Antibody Fv variants against the S4 domain of Bartonella quintana tyrosine--tRNA ligase

Target sequence: AGLLALLVQAGLAKSNSEARRHIQGGGIRVNDQIIEDETCLILEEDINAQGIIKLSFGKKKHVLIKPL

Starting Fv: VH: QITLKESGPTLVKPTQTLTLTCTVSGFSLTEYNVHWIRQPPGKALEWLGVILHTDRKIYNAAFMSRLTITKDNSKNQVVLTMNNMDPVDTATYYCARDLDGEYYFDYWGQGTLVTVSS VL: DIQMTQSPSSLSASVGDRVTITCKASQDIDEMLAWYQQKPGKAPKLLIYDASTRHTGVPDRFSGSGYGTDFTFTISSLQPEDIATYFCQQSFDNPLTFGQGTKLEIK

Modelled complex:
């Protein structure tokens, strides 16, 4: 799935445009890694050993995603 | 107290390169982004670009061919370099901090007027 | 590039008046808009971001509203210290663009 859509679904952005701005501002991490590519896709290898993907905006906002 | 201060030459001749230094205090360049914005006399502000806390640089495409932004985190300095200056580049140049990567500018330097003339 | 058009370009009002300034974007920018105050010889000061959120320390007489292309900035009761030029700025897309400003004077 596209990272912008996941950020909106996770409540870390209100829209794809805001999600894009968050990435452009250097505030988005996936599994604690800074993401700079707005077209990033979240793949199966991004799922950790516990079946979770961690999304972050800034230092304090984190959301854990369990893919179906 | 958060501050930003621009320093550098106030008069530049056409074709010369402008170098301005933004010295920041009260926050870390490893945590916050710094932008350069200019205001030609009597005109709207123009966004030039940003250097992110991650060292990534994003420039306004209109200036990208002659603009470089760099920083030294340990010296609290962000440097603007603009090549091939022209009289139309006469403006007050500001550095500014954004609000948590949202590209809204919560703290600005006082600005420095740069005049480009023969 | 997204063009930001402010109106009016200038206005004159009395202390205590309600003042309204508008900003129109050339395309839909959601709520991704800020308002700044700039006094002569000084840098801009952020008042409002995300169309309606007051920045820390900004008096509650300053407010903003809007979504999409049409945005409004209001001073509910004008004070003498509010003499300034007011700018909008979109944060939706690069390059960031600013309105040309509204010069506010006190009668």
């Amino acid at each position: 799935a596209g990272l912008l859509a996941l950020l909106v679904q996770a409540g870390l952005a209100k829209s794809n445009s805001e999600a894009r701005r968050h990435i452009q501002g250097g505030g988005i991490r996936v599994n604690d890694q800074i993401i700079e590519d707005e077209t990033c896709l979240i793949l199966e290898e991004d799922i950790n050993a516990q079946g979770i993907i961690k999304l972050s905006f800034g230092k304090k906002k984190h959301v854990l995603i369990k893919p179906l | 107290q958060i501050t930003l201060k621009e320093s550098g030459p106030t008069l530049v001749k056409p074709t010369q390169t402008l170098t301005l230094t933004c010295t920041v205090s009260g926050f870390s360049l490893t945590e916050y982004n710094v932008h350069w914005i200019r205001q030609p006399p009597g005109k709207a502000l123009e966004w030039l670009g940003v250097i992110l806390h991650t060292d990534r640089k994003i420039y306004n495409a209109a200036f990208m061919s002659r603009l470089t932004i760099t920083k030294d985190n340990s010296k609290n300095q962000v440097v603007l370099t603009m090549n091939n200056m022209d009289p139309v580049d006469t403006a007050t140049y500001y550095c500014a901090r954004d609000l948590d990567g949202e590209y809204y500018f919560d703290y600005w330097g006082q600005g420095t007027l740069v005049t480009v003339s023969s | 590039d997204i063009q930001m058009t402010q109106s009016p370009s200038s206005l004159s009002a009395s202390v205590g008046d309600r003042v309204t300034i508008t900003c129109k974007a050339s395309q839909d920018i959601d709520e991704m808009l800020a308002w700044y105050q700039q006094k002569p010889g000084k840098a801009p000061k952020l008042l409002i971001y995300d169309a309606s959120t007051r920045h820390t320390g900004v008096p509650d007489r300053f407010s903003g509203s809007g979504y999409g292309t049409d945005f409004t900035f209001t001073i509910s009761s004008l004070q003498p210290e509010d003499i300034a030029t007011y700018f909008c700025q979109q944060s939706f897309d690069n390059p960031l663009t600013f309105g040309q400003g509204t010069k506010l004077e006190i009668k």

The target was the S4 RNA-binding domain of tyrosine--tRNA ligase from Bartonella quintana. The site ran from K14 and S15 along a helix bearing S17, E18, R21, H22, Q24 and G25 into a glycine loop, with I34, E36 and the stretch from F57 to K61 nearby. The starting light chain faced the helix around E18 and R21, while the heavy chain covered its far end and reached E36 and K59.

Antibody residues carry the prefix H: or L: for the heavy or light chain, target residues have none, and numbering is sequential along each chain. All structures and outcomes here came from computation, and no affinity was measured. Each design was built on and compared with the baseline, the best design up to that point.

Design 1 combined H:R56F with L:E31H, and predicted affinity fell. H:R56, in CDR-H2, had rested against E36 and hydrogen bonded to its backbone, which a phenylalanine side chain cannot do. L:E31, in CDR-L1, had sat near the like charge of E18. The variant could not be placed reliably, so loss of the arginine's bond was only a possible cause.

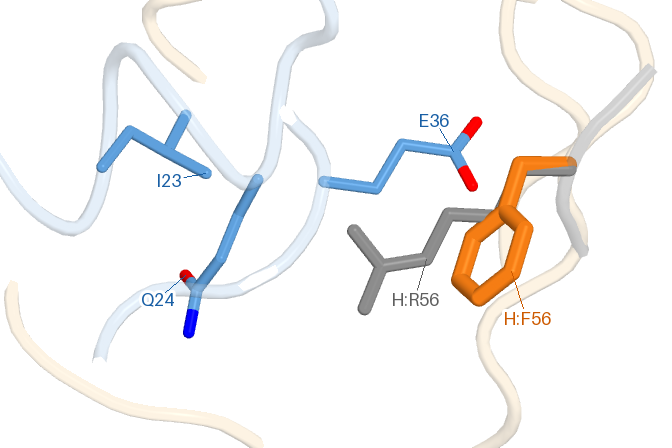
H:R56F laid onto the baseline pose near I23, Q24 and E36, with the old side chain gray, the new one orange and target residues blue. These views use one predicted model apiece and draw its polar contacts as dashes; some don't hold up in repeat predictions, and the text doesn't count them.

With L:E31D and L:L96D, design 2 left predicted affinity about the same. L:D31 formed a salt bridge with K14 but stayed close to E18, and L:D96 in CDR-L3 paired with R21, which the leucine had only grazed. The salt bridge to K59 passed from H:E31 to H:D100. The new ion pairs may have merely repaid the cost of stripping water from their charges.

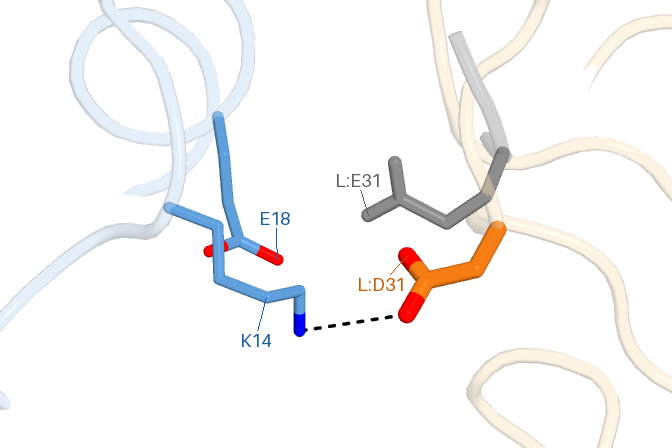
L:E31D beside K14 and E18.

Design 3 introduced H:I58Y and H:Y103F, and the modelled interaction got stronger. H:Y58 in CDR-H2 kept the isoleucine's contact with Q24 and added a hydrogen bond to its backbone. In CDR-H3, H:F103 gave up the tyrosine's bond to that same backbone and lay against R21 and G25. The bond to Q24 had in effect moved between loops, though neither mutation could be credited alone. Both entered the baseline.

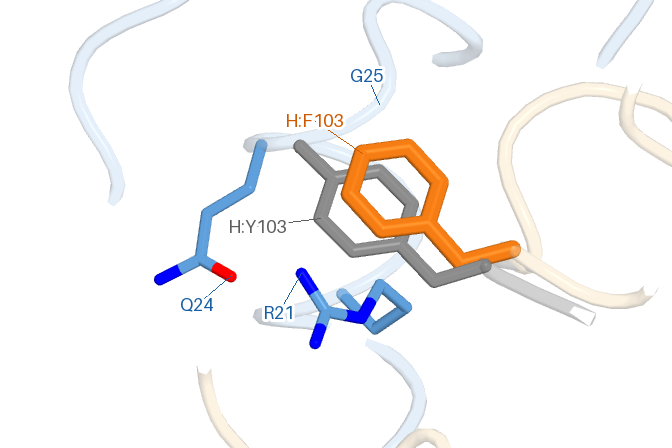
H:Y103F with R21, Q24 and G25.

H:F103Q and L:M32S followed in design 4, where predicted affinity fell sharply. H:F103 had covered R21 and G25, and L:M32 in CDR-L1 had lain across S17, E18 and R21. No dependable pose emerged, but putting polar residues in place of both nonpolar ones plausibly undid the packing around R21.

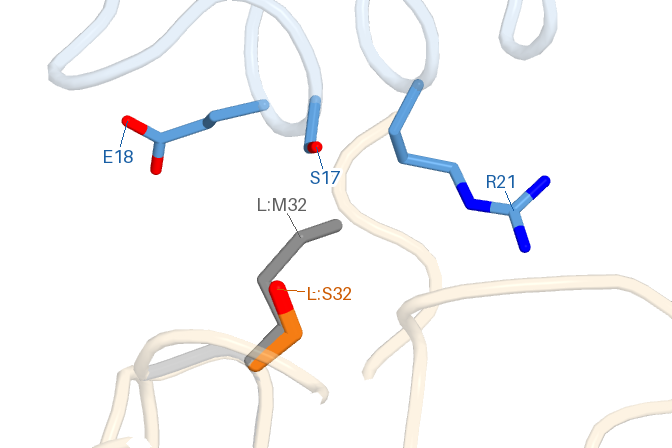
L:M32S laid onto the baseline pose beside S17, E18 and R21.

Design 5, L:E31I, made no appreciable difference to the modelled interaction. Isoleucine touched K14 as the glutamate had and removed a negative charge near E18. Elsewhere, H:T54 lost its packing against I34 and L:D30 its hydrogen bond to S17. Any relief of repulsion was apparently small or offset, and the mutation was not kept.

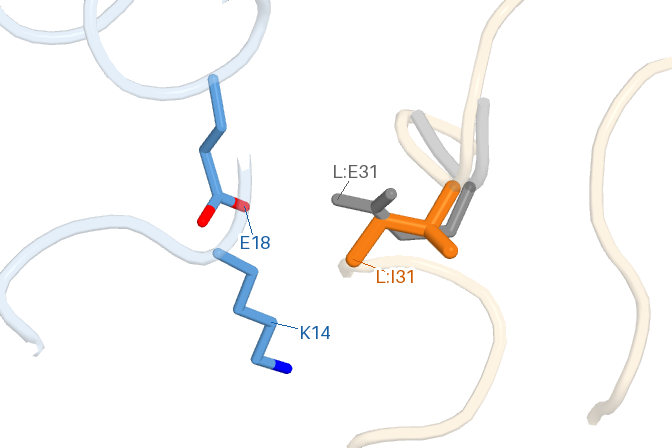
L:E31I near K14 and E18.

Design 6 paired H:E31D with H:H53F, and predicted affinity held about level. The shorter acid in CDR-H1 retained the salt bridge to K59 but no longer packed against it. In CDR-H2, phenylalanine stayed on G26 and traded the histidine's backbone hydrogen bond for contact with I34. Some neighboring heavy-chain packing also lapsed, so gains and losses may have cancelled.

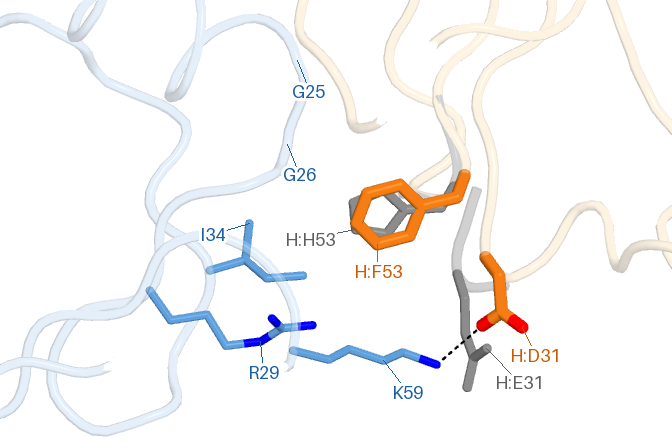
H:H53F and H:E31D with G25, G26, R29, I34 and K59.

In design 7, H:E102Y left the modelled interaction essentially unchanged. The CDR-H3 glutamate had lain against H22 and F57, close to the like charge of E18. Tyrosine preserved that packing and hydrogen bonded to K61, while H:R56 lost its bond to the E36 backbone. Replacing the acid with a neutral ring was not enough to change the baseline.

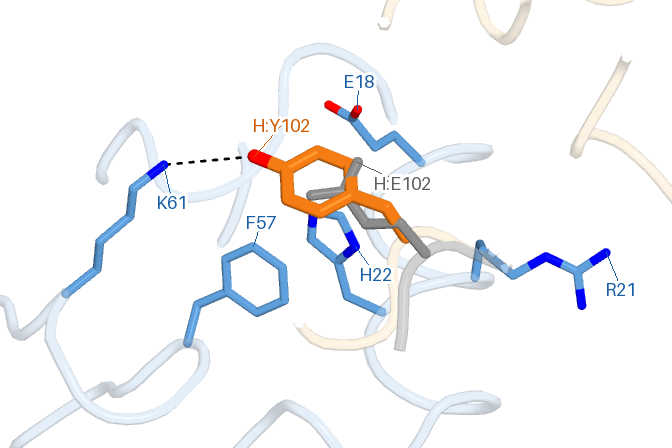
H:E102Y among E18, R21, H22, F57 and K61.

Design 8 made H:E102R at the same position, and predicted affinity rose. Arginine stayed against F57, left H22 and came near the positive charge of K61, so its direct contacts did not explain the gain. Since tyrosine had made no difference, a reasonable inference was that a positive charge suited the surroundings of E18. H:R102 was carried forward.

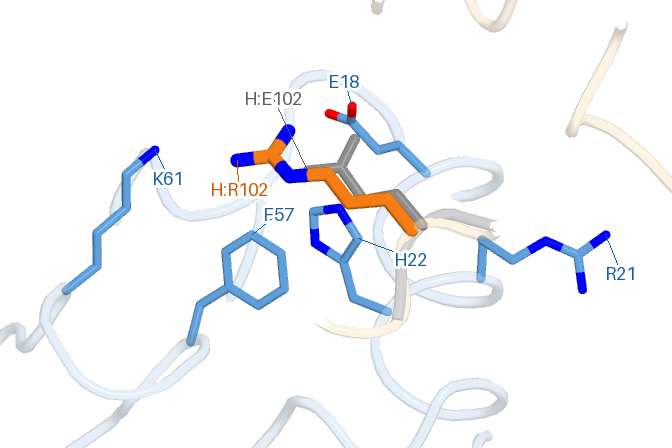
H:E102R among E18, R21, H22, F57 and K61.

With H:L52H in design 9, the modelled interaction got weaker. Like the leucine, this CDR-H2 histidine sat against G25, and it also hydrogen bonded to the Q24 backbone. However, H:Y58 lost both its bond and its packing there. The histidine seemed to displace a better partner for Q24, a loss that new contacts from H:F103 and the L:F92 backbone did not make up.

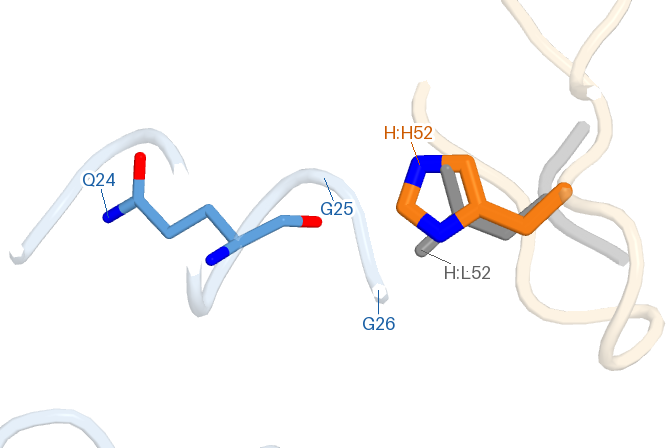
H:L52H next to Q24, G25 and G26.

Design 10 carried H:G101Y, and predicted affinity rose by a large margin. The CDR-H3 glycine had made only glancing contact with R21, H22 and G25. Tyrosine spread over G25, G26, G27, F57 and G58. Glycines leave their backbone exposed, offering a surface that a flat ring can approach closely, and covering this patch probably accounted for the gain. The mutation joined the baseline.

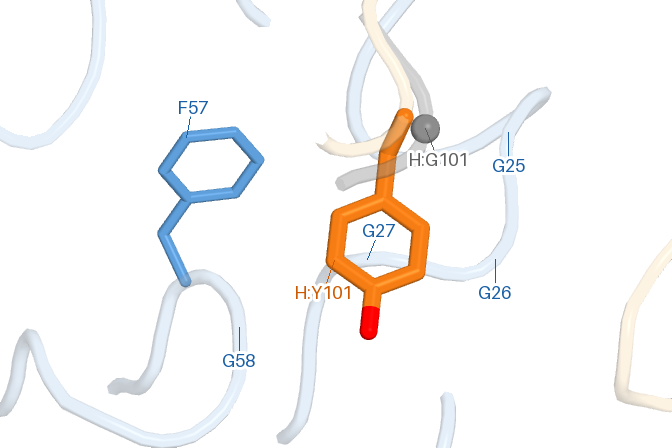
H:G101Y with G25, G26, G27, F57 and G58.

H:T54V and L:D30S, in design 11, had little effect on predicted affinity. Valine kept the threonine's contact with I34 but had no hydroxyl to offer E36. In CDR-L1, serine lost the aspartate's hydrogen bond to S15 and found no lasting partner. Neither bond appeared essential, and the baseline stood.

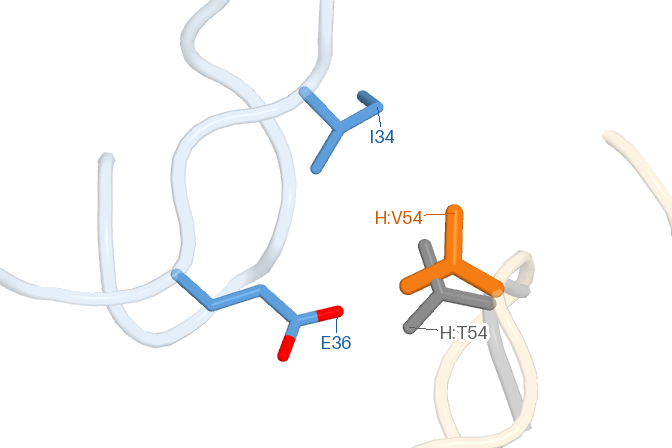
H:T54V beside I34 and E36.

Design 12 introduced L:F92E, and the modelled interaction became much weaker. The CDR-L3 phenylalanine had rested on S17 while its backbone hydrogen bonded to R20 and R21. Glutamate replaced these contacts with a hydrogen bond to S17 and a salt bridge to R20, and CDR-L1 gained bonds to S15 and S17. The ring probably mattered both for burying surface and for holding the backbone toward the arginines.

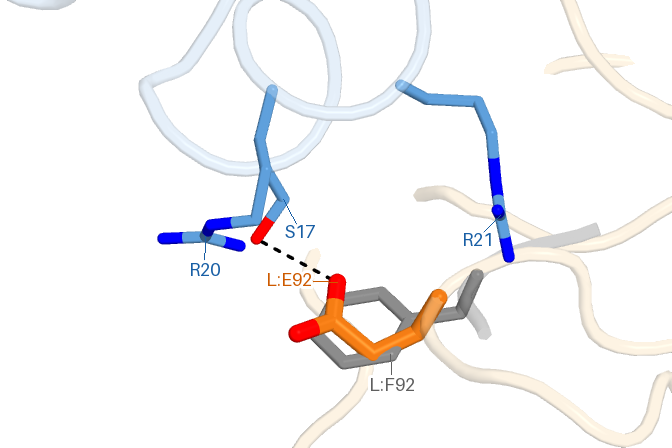
L:F92E with S17, R20 and R21.

In design 13, L:S91D lowered predicted affinity. Aspartate kept the serine's backbone hydrogen bond to R21 and added packing and a salt bridge with it. Meanwhile H:R102 shifted from F57 toward E18 and R21. The local contacts looked favorable, so the cost may have come from that shift or from burying a charge in a crowded spot.

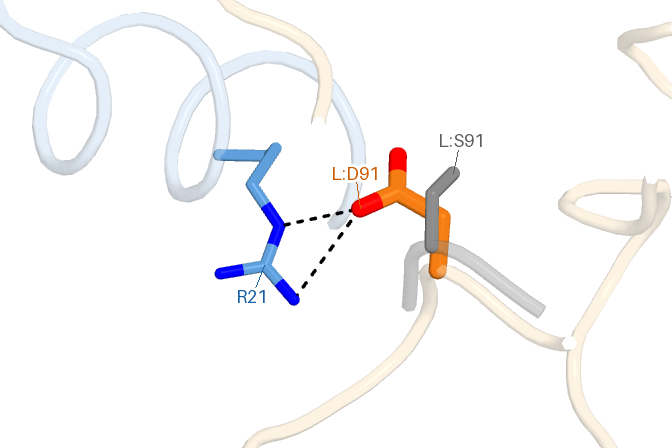
L:S91D beside R21.

Design 14 combined H:Y58F and H:R102H, giving a weaker modelled interaction. Phenylalanine still touched Q24 but lacked the hydroxyl that had bonded to its backbone. In this baseline H:R102 formed a salt bridge with E18, despite lying near K14 and K61, whereas histidine only packed against H22 and F57. Either lost polar contact could have been responsible.

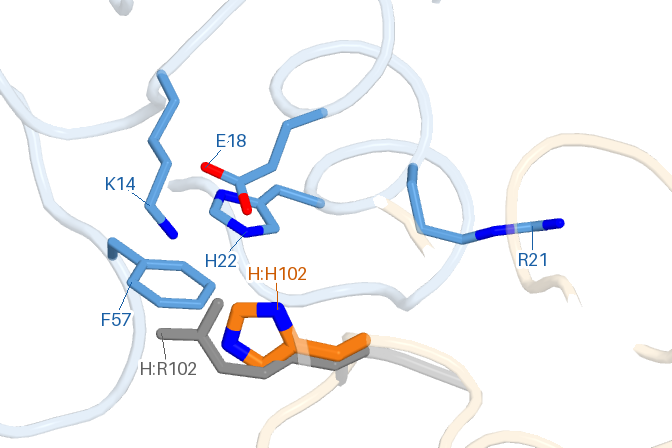
H:R102H among K14, E18, R21, H22 and F57.

After H:H53S in design 15, predicted affinity fell. The histidine had both leaned on G26 and hydrogen bonded to its backbone, while serine made no persistent contact with the target. Phenylalanine had been tolerated here alongside H:E31D, which suggested that a ring large enough to reach G26 mattered more than the hydrogen bond.

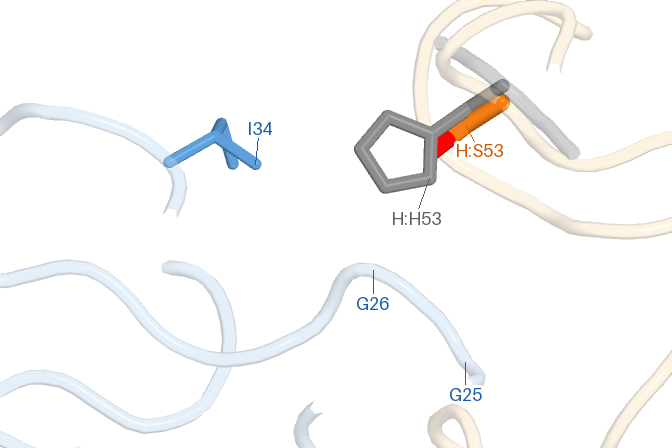
H:H53S near G25, G26 and I34.

Design 16 brought together L:M32Y and L:F92Q, and the modelled interaction weakened greatly. Tyrosine hydrogen bonded to E18 and stayed against E18 and R21, but lost the methionine's contact with S17. Glutamine bonded to S17 without the phenylalanine's packing or its backbone bonds to R20 and R21, and H:F103 came away from R21. The result echoed L:F92E, although L:M32Y may have contributed.

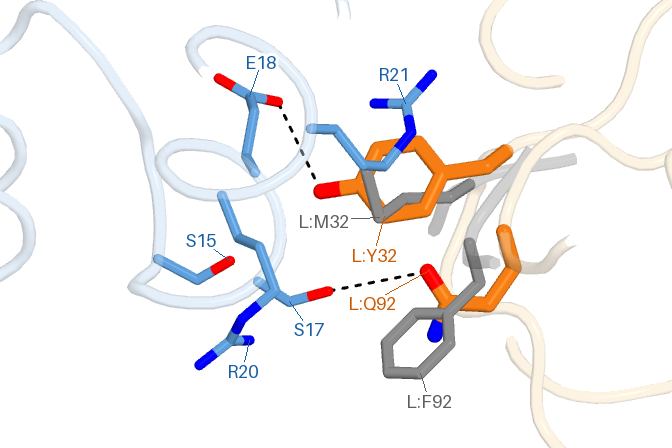
L:M32Y and L:F92Q with S15, S17, E18, R20 and R21.

For L:D50Q, design 17, predicted affinity stayed about where it was. The CDR-L2 aspartate had formed a salt bridge with K14 while sitting near the like charge of E18. Glutamine hydrogen bonded to E18 instead. Giving up an attraction and a repulsion together probably made for an even trade.

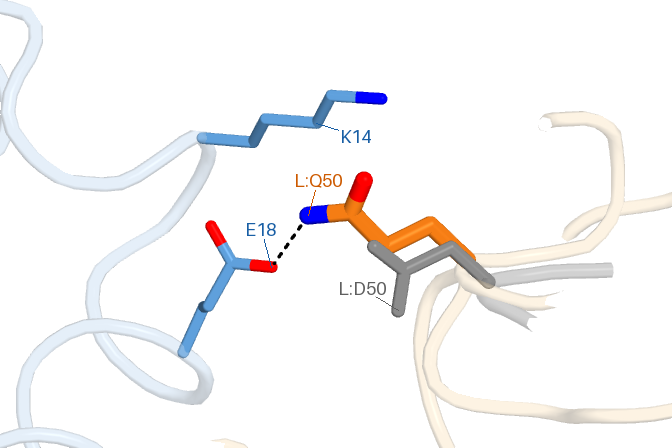
L:D50Q beside K14 and E18.

Design 18 made H:Y101H, and the modelled interaction got weaker. Histidine still covered G25, G26, G27 and F57 and added a hydrogen bond to the G25 backbone. It did not reach G58, however, and H:E31 lost its packing against K59. The broader coverage of tyrosine appeared to be worth more than the extra bond.

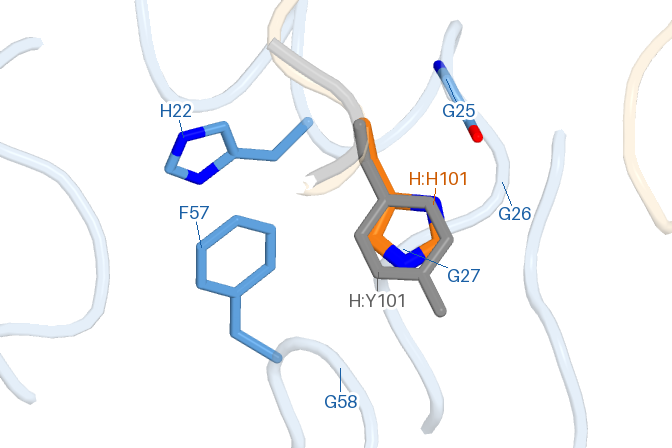
H:Y101H with H22, G25, G26, G27, F57 and G58.

The best overall was design 10, which carried H:I58Y, H:G101Y, H:E102R and H:Y103F with the light chain unchanged. Its predicted affinity was far higher than that of the starting Fv, and its interface was modelled with moderate confidence.

Final Fv: VH: QITLKESGPTLVKPTQTLTLTCTVSGFSLTEYNVHWIRQPPGKALEWLGVILHTDRKYYNAAFMSRLTITKDNSKNQVVLTMNNMDPVDTATYYCARDLDYRFYFDYWGQGTLVTVSS VL: DIQMTQSPSSLSASVGDRVTITCKASQDIDEMLAWYQQKPGKAPKLLIYDASTRHTGVPDRFSGSGYGTDFTFTISSLQPEDIATYFCQQSFDNPLTFGQGTKLEIK

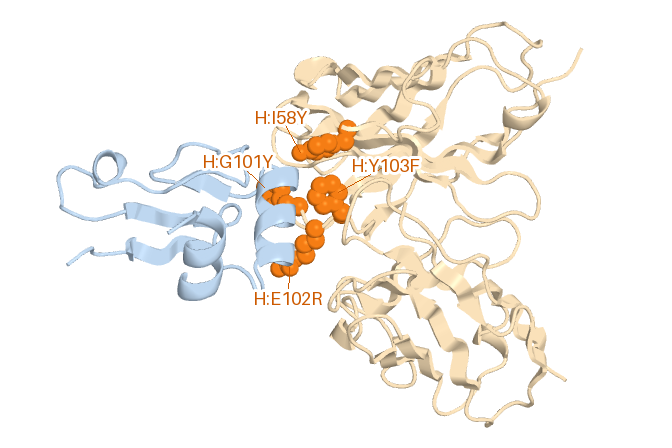
The whole final complex, with the target pale blue, the Fv pale orange and the side chains that differ from the start as orange spheres.

Against this target, the predictions favored aromatic rings over the exposed backbone at the end of the helix. The clearest case was H:Y101 across G25 to G27, F57 and G58, where histidine did less well and glycine far less well. A ring at H:53, leucine at H:52 and arginine at H:102, near E18 and F57, were also preferred. H:Y58, bonded to the Q24 backbone, and H:F103, against R21, were supported only in combined mutations. On the light chain, the predictions favored L:F92 against S17 with its backbone bonded to R20 and R21, the small neutral L:S91 and, on paired evidence alone, L:M32 along the helix.

The predictions were largely indifferent to the substitutions in designs that held level, including those at L:30, L:50, H:31 and H:54. They went against polar replacements for L:F92, the joint loss of H:F103 and L:M32, and the pairing of H:R56F with L:E31H. Acids placed next to R20 or R21 formed salt bridges, yet none of those designs raised predicted affinity, so the models favored preserving the packing around these arginines over matching their charge.